# Antibody substitutions against a Tenacibaculum maritimum porin family protein

The binder, an antibody Fv, covers a patch of loops, strands and a short helix rich in aspartate and glutamate on a porin family protein from Tenacibaculum maritimum. All structures and substitution effects here come from computational prediction, with nothing measured.

Target: MKKTIFTLAILFTSLMNAQDLRFGAKGGLNLADISAEISSSSRSISIDTDGKTSFYIGGFVEFSTKIDRLLVEAGLYYFGNGTKSTSTLVGGDFNGTLSIDQLNLPVLAKYEIIENLYVKGGMYLGYILGAETKDKRGVTTDAKDNFGNFDLGMSIGAEYNLENGLFIDAGYMLGLLNIADEENVTIKNRSLLLGIGYKF

Starting binder: VH: QVQLVQSGAEVKKPGASVKVSCKASGYDFTLSHIHWVRQAPGQGLEWIGKIIYKSGKKHFNQKFEDRATLTVDRSTSTVYMELSSLRSEDTAVYYCAKSFFQRLVYWGQGTTVTVSS VL: DIQMTQSPSSLSASVGDRVTITCRTSGNVKGVLAWYQQKPGKAPKLLIYNADLLADAVPSRFSGSGSGTDYTLTISSLQPEDFATYYCQHYNNYPFTFGGGTKVEIK

In silico complex, binder last:
């Protein structure tokens, strides 16, 4: 595993043409949810979640590579993550909104499969800035201590470039790291993204 | 029903230290966010601090921060509270409590600490 | 630190009475406040959280209300098992603090 990751990293950097940079910004809808599970020595219970509509916004750089049609994108984005739930579990009742404020740094390879249409994939590193719960009556409780600081996952997507630098974007971010700071609780981010952007 | 089980009563002299343990009892209950609260005889409740079992992150009431130590022993699934430089006013029942979103839902049975000459 | 002032410090009531206990905070705790019941020789038990939500398995005769700096616990019809000491506690920010308690005694 170490050798494979190191080898991919060396190959990736050796393919980049640092002279050819393009900057951009994008943002849009984040249809955010979580995968949540509570486990014990004898059983596991999945927590039902309803998802929530949030947003993401940020900027990125796009690098040319020596391989035709292949680009690299690295960005920094604010993501409103979290979910809504009406689940009533003993000892862990959650009926309301979970909001997680997060910075994500995705690094994606992008390949042009047809003119102006890219498929893209890669990894993201996240940093959790804050978290809160809000009950049905509007009482907001700080929940940052219920989460760690970091997230890690995969990102996949597609991008269609229009004229004059405008583009539309769709993607999915699959959290791989358990972000819960709670014994026997597993929480992983899920995000369905729809957005627009501009390359300068 | 799962409970927090604390160590037994302690009698200490002024200037000594005391270390109180808190352990989960039952199949489906784990330590998580563990708070410590004390109650002097005939008095109200006083929050000492908390520790998050998984990460070891801590928060203290500043009144105790110089004398209180919170630790986790993962090999025994136990949280400890140690209070040093004991004074007679530290005589109290010491509780551990598990929180869910900062609410103290499950409480240990309490540990009586008596500080006397 | 937020100071929590409960009143009254004690009260006497009969079974069936309506009992009201108040908690005043020195700063706005935004409804992030709980009520605990403690019987002699026992650990406290959570009754109410977020000012007005009943904890699991708590009888509906208990209710909470309030906002900002003023909060109230009400027992609509006192039962024999309700003779205890009641504490408010905020958890809006560190450190968490408790009120001084209200002892509810039999008349």
């Amino acid at each position: 595993m170490k050798k494979t990751i190191f080898t991919l990293a060396i190959l990736f950097t050796s393919l980049m043409n640092a002279q050819d940079l393009r900057f951009g910004a994008k943002g849009g809808l984040n249809l955010a949810d979580i995968s949540a599970e509570i486990s014990s020595s004898s059983r596991s219970i999945s927590i039902d979640t309803d998802g929530k509509t949030s947003f993401y916004i940020g900027g990125f750089v796009e690098f040319s590579t020596k391989i035709d049609r292949l680009l690299v994108e690295a960005g920094l984005y604010y993501f409103g993550n979290g979910t809504k739930s009406t689940s009533t579990l003993v000892g862990g009742d959650f009926n309301g909104t979970l909001s997680i404020d997060q910075l994500n740094l995705p690094v994606l390879a992008k390949y042009e499969i047809i003119e102006n249409l890219y498929v893209k994939g890669g990894m993201y590193l996240g940093y959790i800035l804050g978290a809160e719960t809000k009950d049905k009556r509007g009482v907001t409780t700080d929940a940052k201590d219920n989460f760690g600081n970091f997230d890690l996952g995969m990102s996949i997507g597609a991008e269609y470039n229009l004229e004059n630098g405008l583009f539309i974007d769709a993607g999915y971010m699959l959290g791989l790291l358990n972000i819960a700071d709670e014994e026997n609780v597993t929480i992983k981010n899920r995000s369905l993204l729809l957005g627009i952007g501009y390359k300068f | 029903q799962v409970q927090l089980v604390q160590s037994g009563a302690e009698v200490k002299k002024p200037g000594a230290s005391v270390k109180v343990s808190c352990k989960a009892s039952g199949y489906d209950f784990t330590l998580s966010h563990i708070h410590w609260v004390r109650q002097a005889p005939g008095q109200g409740l006083e929050w000492i601090g908390k520790i998050i079992y998984k990460s070891g992150k801590k928060h203290f009431n500043q009144k105790f921060e110089d004398r209180a130590t919170l630790t986790v022993d993962r090999s025994t699934s136990t949280v400890y509270m140690e209070l040093s430089s004991l004074r007679s006013e530290d005589t109290a029942v010491y509780y551990c409590a598990k929180s869910f979103f900062q609410r103290l839902v499950y409480w240990g049975q309490g540990t009586t600490v008596t500080v006397s000459s | 630190d937020i100071q929590m002032t409960q009143s009254p410090s004690s009260l006497s009531a009969s079974v069936g009475d309506r009992v009201t206990i108040t908690c005043r905070t020195s700063g706005n705790v935004k409804g992030v406040l709980a009520w605990y019941q403690q019987k002699p020789g026992k650990a406290p038990k959570l009754l109410i959280y977020n000012a007005d939500l009943l904890a699991d398995a708590v009888p509906s005769r208990f209710s909470g209300s309030g906002s900002g700096t003023d909060y109230t616990l009400t027992i609509s019809s006192l039962q024999p098992e309700d003779f205890a000491t009641y504490y408010c506690q905020h958890y809006n920010n560190y450190p968490f603090t408790f009120g001084g308690g209200t002892k509810v005694e039999i008349k």

Numbering is sequential along each chain. Each mutant is made from and compared with the reference, the best design so far.

## Light-chain N50R + D56Y

Problem: Is light-chain N50R + D56Y predicted to weaken or strengthen association?

Solution: Weaken it. In CDR-L2, N50 hydrogen-bonds to target D135 and packs against V139; arginine instead pairs with target D93. Position 56 makes no steady contact either way. The binder shifts, losing the salt bridge from heavy-chain K50 to target D145.

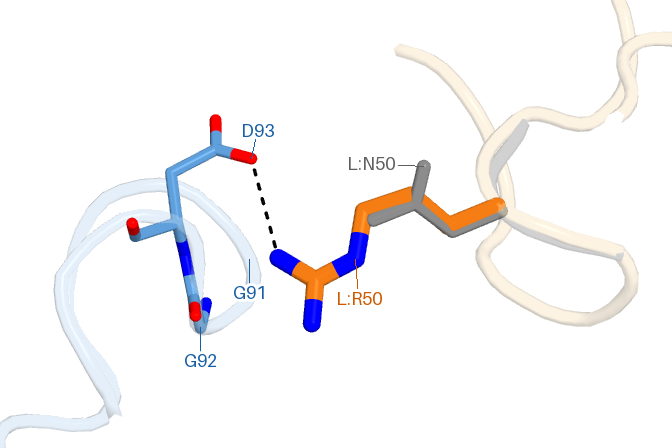
Light-chain N50R near target G91, G92 and D93, overlaid on the new pose, with the old side chain gray, the new orange and target residues blue. The close-ups each come from a single predicted structure, whose polar contacts are dashed; a bond that most other predictions lack is treated as absent in the text.

## Heavy-chain Y53F + light-chain D52F

Problem: How does heavy-chain Y53F + light-chain D52F compare with the reference?

Solution: It probably underperforms by far. Y53, in CDR-H2, lies against target E183, and D52 forms a salt bridge with target R137. Phenylalanines remove a hydroxyl and a charge, but without a reliable pose neither can be singled out.

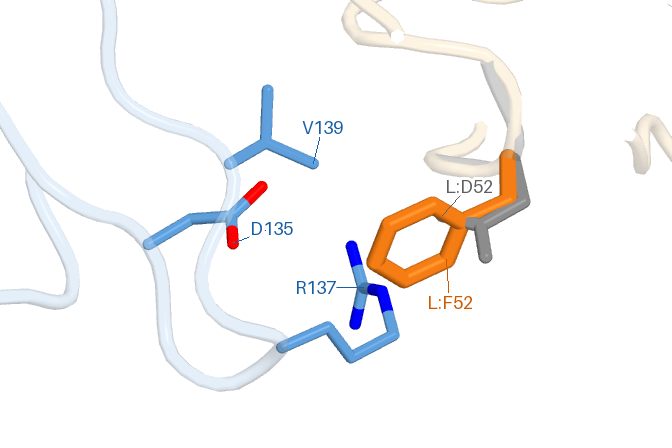
Light-chain D52F, overlaid on the earlier pose, near target D135, R137 and V139.

## Heavy-chain T30F + I52V

Problem: Does heavy-chain T30F + I52V make a weaker predicted binder?

Solution: No, a stronger one, which becomes the reference. In CDR-H1, T30 packs against target E183 and N184, whereas phenylalanine only grazes E183. The smaller valine keeps isoleucine's contact with target D181 but loses D145. These contacts do not explain the gain.

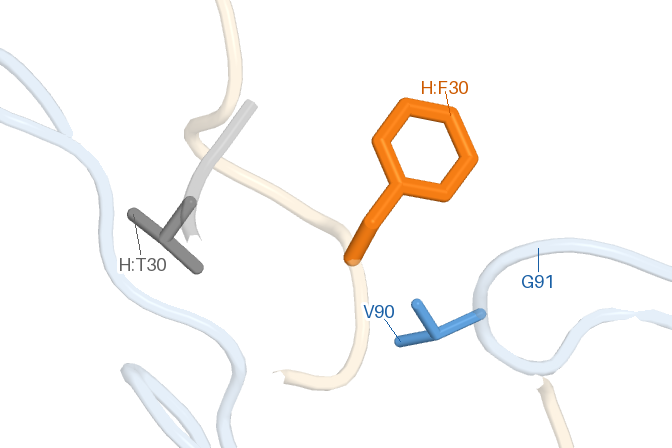
Heavy-chain T30F, overlaid on the new pose, with target V90 and G91.

## Heavy-chain L31E + K57H

Problem: Does heavy-chain L31E + K57H weaken or strengthen modelled binding?

Solution: It weakens it greatly. L31 has no steady contact; glutamate brings negative charge near target D181, E182 and E183. Histidine loses K57's salt bridges to target D145 and D181, and the pose shifts. Both substitutions plausibly suit this acidic surface poorly.

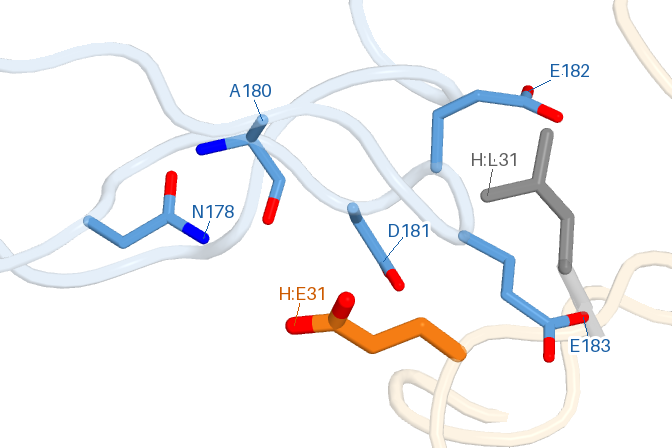
Heavy-chain L31E, overlaid on the new pose, near target N178 and A180 through E183.

## Heavy-chain S32G

Problem: How does heavy-chain S32G fare against the reference?

Solution: It probably outperforms the reference, and replaces it. Serine only brushes target E182. With glycine, the backbones of heavy-chain 31 and 32 both hydrogen-bond to target E183, suggesting that removing the side chain lets CDR-H1 settle closer.

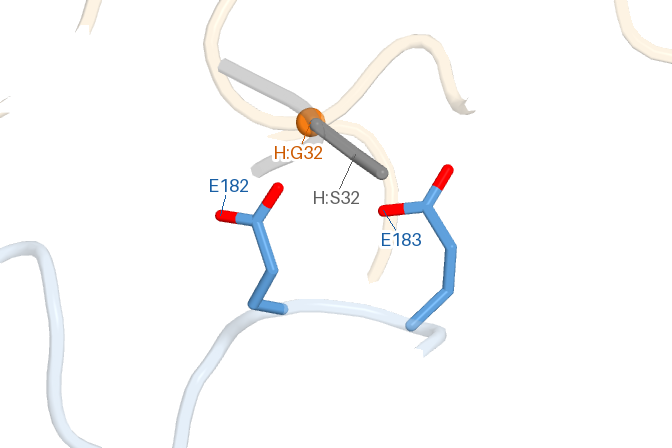
Heavy-chain S32G beside target E182 and E183.

## Heavy-chain L31N + light-chain L53Y

Problem: Is heavy-chain L31N + light-chain L53Y expected to bind more weakly?

Solution: Yes, much more weakly. Position 31 loses its backbone hydrogen bond to target E183, and tyrosine meets target G91 where leucine met D135. The binder shifts, undoing heavy-chain F30's packing against target E183 and N184.

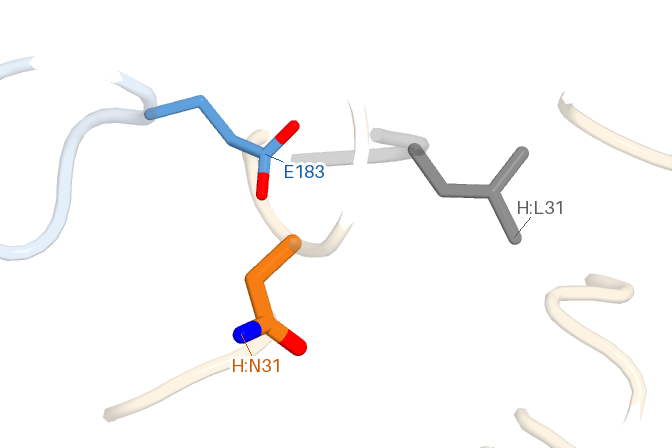
Heavy-chain L31N, overlaid on the new pose, beside target E183.

## Heavy-chain D28G + K57R

Problem: Does heavy-chain D28G + K57R weaken or strengthen predicted association?

Solution: It weakens it sharply. Arginine preserves lysine's salt bridges, but glycine loses D28's hydrogen bonds to target S41. The CDR-H1 backbone also releases target E183, so D28 may help anchor that loop.

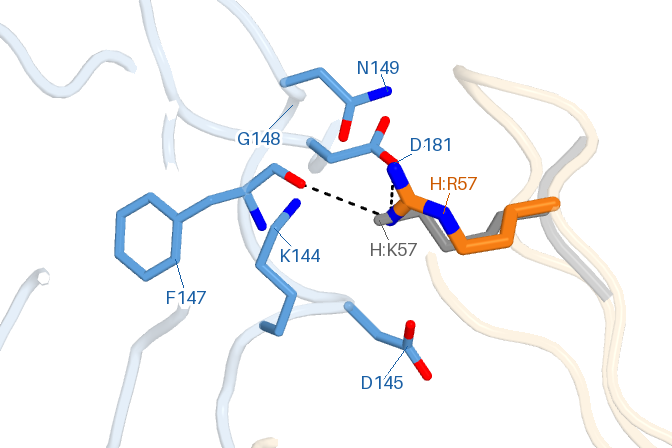
Heavy-chain K57R near target K144, D145, F147 and D181.

## Heavy-chain Y53P

Problem: How does heavy-chain Y53P measure up to the reference?

Solution: It probably falls far short, and no dependable pose emerges. Tyrosine makes only marginal contact with target E183, so proline's constrained backbone may be distorting CDR-H2.

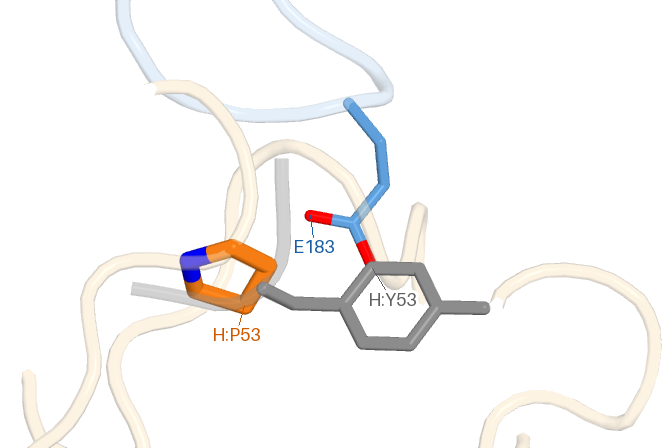
Heavy-chain Y53P, overlaid on the earlier pose, near target E183.

## Heavy-chain K57R + Q102R

Problem: Does heavy-chain K57R + Q102R lower predicted affinity?

Solution: No, it is about unchanged, and the reference stays. In CDR-H3, glutamine's glancing contacts give way to salt bridges with target D142 and D145. R57 keeps its bridge to target D181 but loses that to D145, perhaps offsetting the gain.

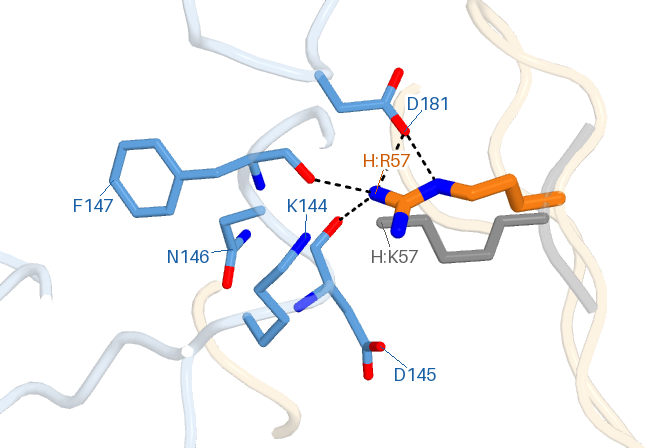
Heavy-chain K57R near target K144, D145, F147 and D181.

## Heavy-chain Y53P + Q102R

Problem: Should heavy-chain Y53P + Q102R weaken or strengthen modelled association?

Solution: Weaken it severely. Both original side chains only skim the target, and the mutant has no trustworthy pose. Proline alone behaves likewise, so the added arginine apparently cannot compensate.

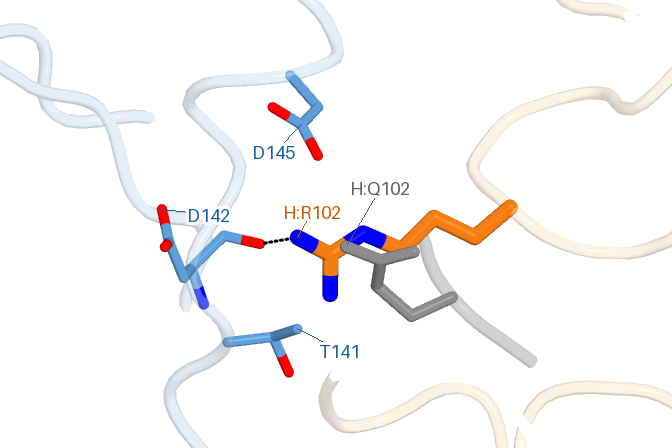
Heavy-chain Q102R with target T141, D142 and D145.

## Light-chain V32N

Problem: How does light-chain V32N compare with the reference?

Solution: It probably matches the reference, which is retained. Valine, in CDR-L1, grazes target V139 through T141; asparagine hydrogen-bonds to T141 and the T140 backbone. Those bonds may merely replace bonds to water.

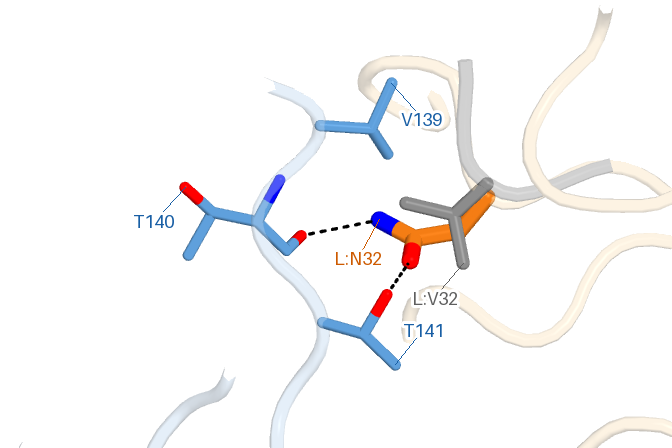
Light-chain V32N beside target V139, T140 and T141.

## Light-chain L53Y

Problem: Does light-chain L53Y make a weaker predicted binder?

Solution: Yes, far weaker. Tyrosine keeps leucine's packing against target D135 and adds R137, while heavy-chain D28 loses its bond to the target S41 backbone. The ring may be too bulky, though the contacts hardly explain so large a drop.

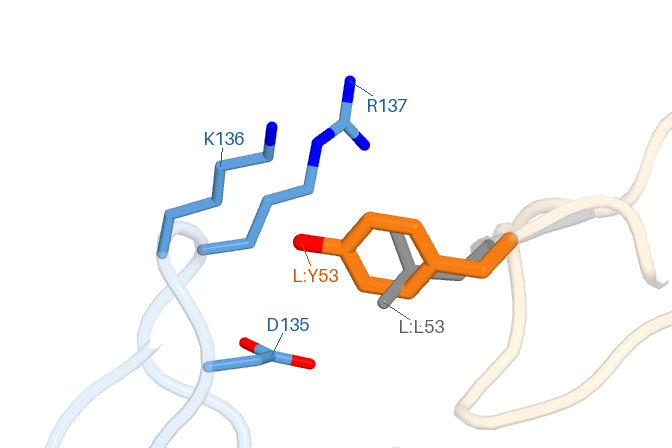
Light-chain L53Y beside target D135, K136 and R137.

## Heavy-chain L31N

Problem: Is heavy-chain L31N predicted to weaken or strengthen association?

Solution: Weaken it greatly, leaving the pose uncertain. L31 bonds to target E183 through its backbone, which asparagine could also do. Since the glutamate mutant also fares badly, leucine's hydrophobic side chain may support the loop's shape.

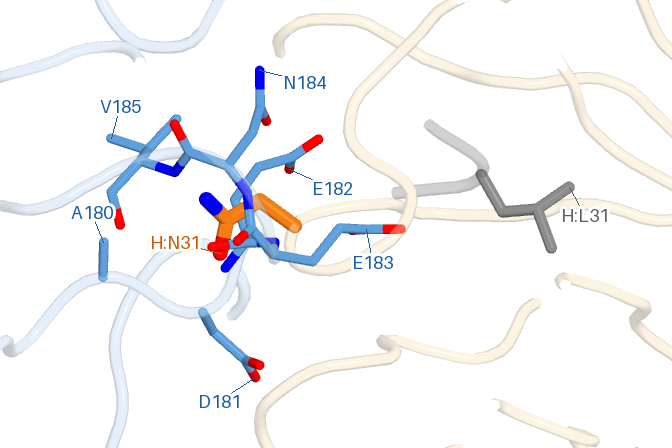
Heavy-chain L31N, overlaid on the earlier pose, near target A180 through V185.

## Heavy-chain F30Y

Problem: How does heavy-chain F30Y fare against the reference?

Solution: It probably underperforms. Tyrosine retains phenylalanine's packing against target E183 and N184 and adds S40. Its hydroxyl gains no hydrogen bond, so partly burying it may be costly.

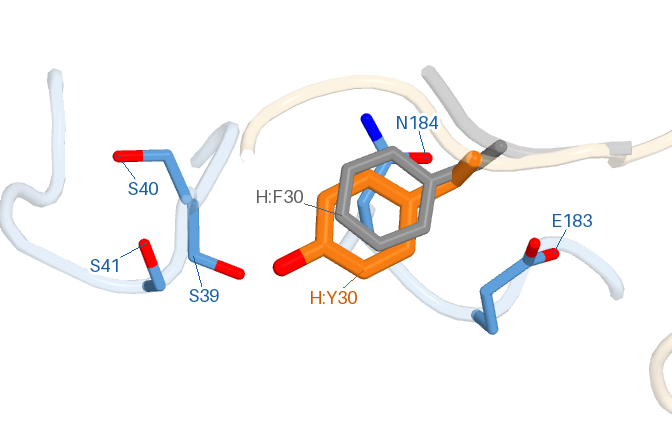
Heavy-chain F30Y near target S40, E183 and N184.

## Light-chain D52A + Y94F

Problem: Is light-chain D52A + Y94F expected to bind more weakly?

Solution: No, more strongly, and it becomes the reference. Alanine still touches target R137 without the salt bridge, and phenylalanine, in CDR-L3, loses tyrosine's hydrogen bond to target D145. Heavy-chain H59 gains packing against target D145. Less negative charge facing an acidic target might help, but neither substitution is tested alone.

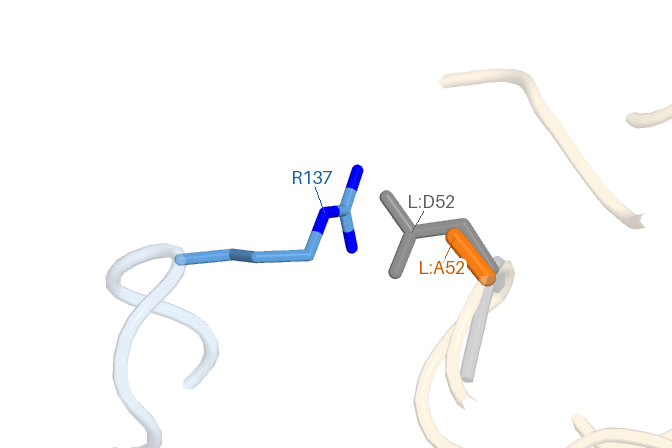
Light-chain D52A beside target R137.

## Heavy-chain G32Y + Y53T

Problem: Does heavy-chain G32Y + Y53T weaken or strengthen predicted binding?

Solution: It weakens it. Y32 packs against target E182, but glycine's backbone bond to E183 disappears, as do heavy-chain D28's bonds to target S41. Position 53 grazes target E183 either way. Bulk at 32 plausibly displaces CDR-H1, although threonine may contribute.

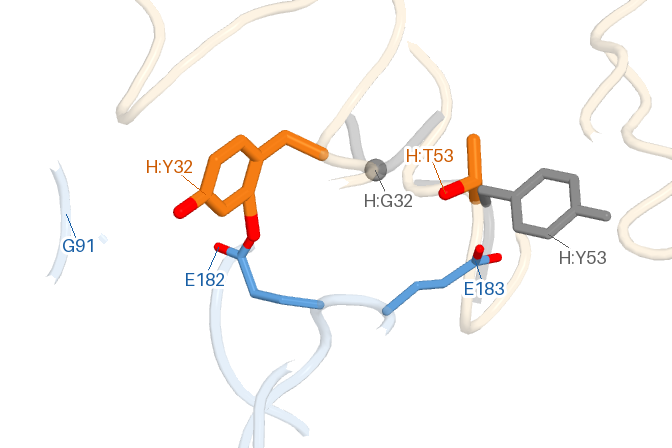
Heavy-chain G32Y + Y53T with target G91, E182 and E183.

## The best design

The best design carries heavy-chain T30F + S32G + I52V and light-chain D52A + Y94F. It is predicted to bind far better than the start, with a confidently modelled interface.

Final binder: VH: QVQLVQSGAEVKKPGASVKVSCKASGYDFFLGHIHWVRQAPGQGLEWIGKIVYKSGKKHFNQKFEDRATLTVDRSTSTVYMELSSLRSEDTAVYYCAKSFFQRLVYWGQGTTVTVSS VL: DIQMTQSPSSLSASVGDRVTITCRTSGNVKGVLAWYQQKPGKAPKLLIYNAALLADAVPSRFSGSGSGTDYTLTISSLQPEDFATYYCQHYNNFPFTFGGGTKVEIK

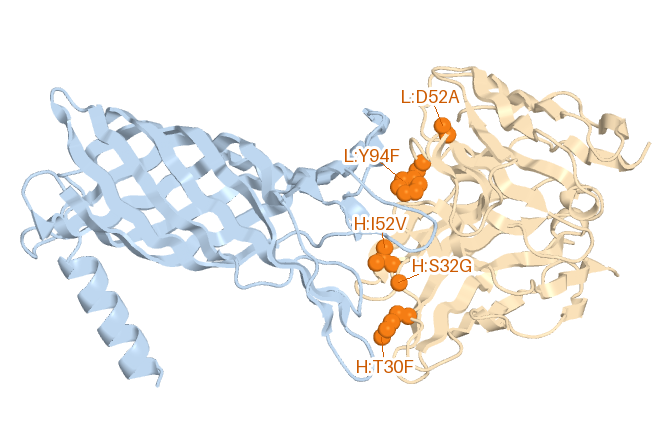
The final complex, with the target pale blue, the binder pale orange and substituted side chains as orange spheres.

## What this target wants

The predictions favor a CDR-H1 fitted closely against target E183: heavy-chain phenylalanine at 30, leucine at 31 and glycine at 32, with D28 hydrogen-bonding to target S41. They favor meeting target D145 and D181 with positive and polar side chains, here heavy-chain H33, K50, K54, S55, K57 and H59, alongside a compact V52. Heavy-chain F100 and F101 and light-chain Y91 supply aromatic packing.

Near target D135 and R137, the favored light chain has a hydrogen-bonding N50, a small A52 and an aliphatic L53. Light-chain 94 needs no hydroxyl when paired with A52.

The predictions argue against proline at heavy-chain 53, polar replacements at heavy-chain 31, and tyrosine at heavy-chain 30 or light-chain 53. With less certainty, they also disfavor bulk at heavy-chain 32 and removing the positive charge at heavy-chain 57. Extra hydrogen bonds or salt bridges do not by themselves ensure better predicted binding.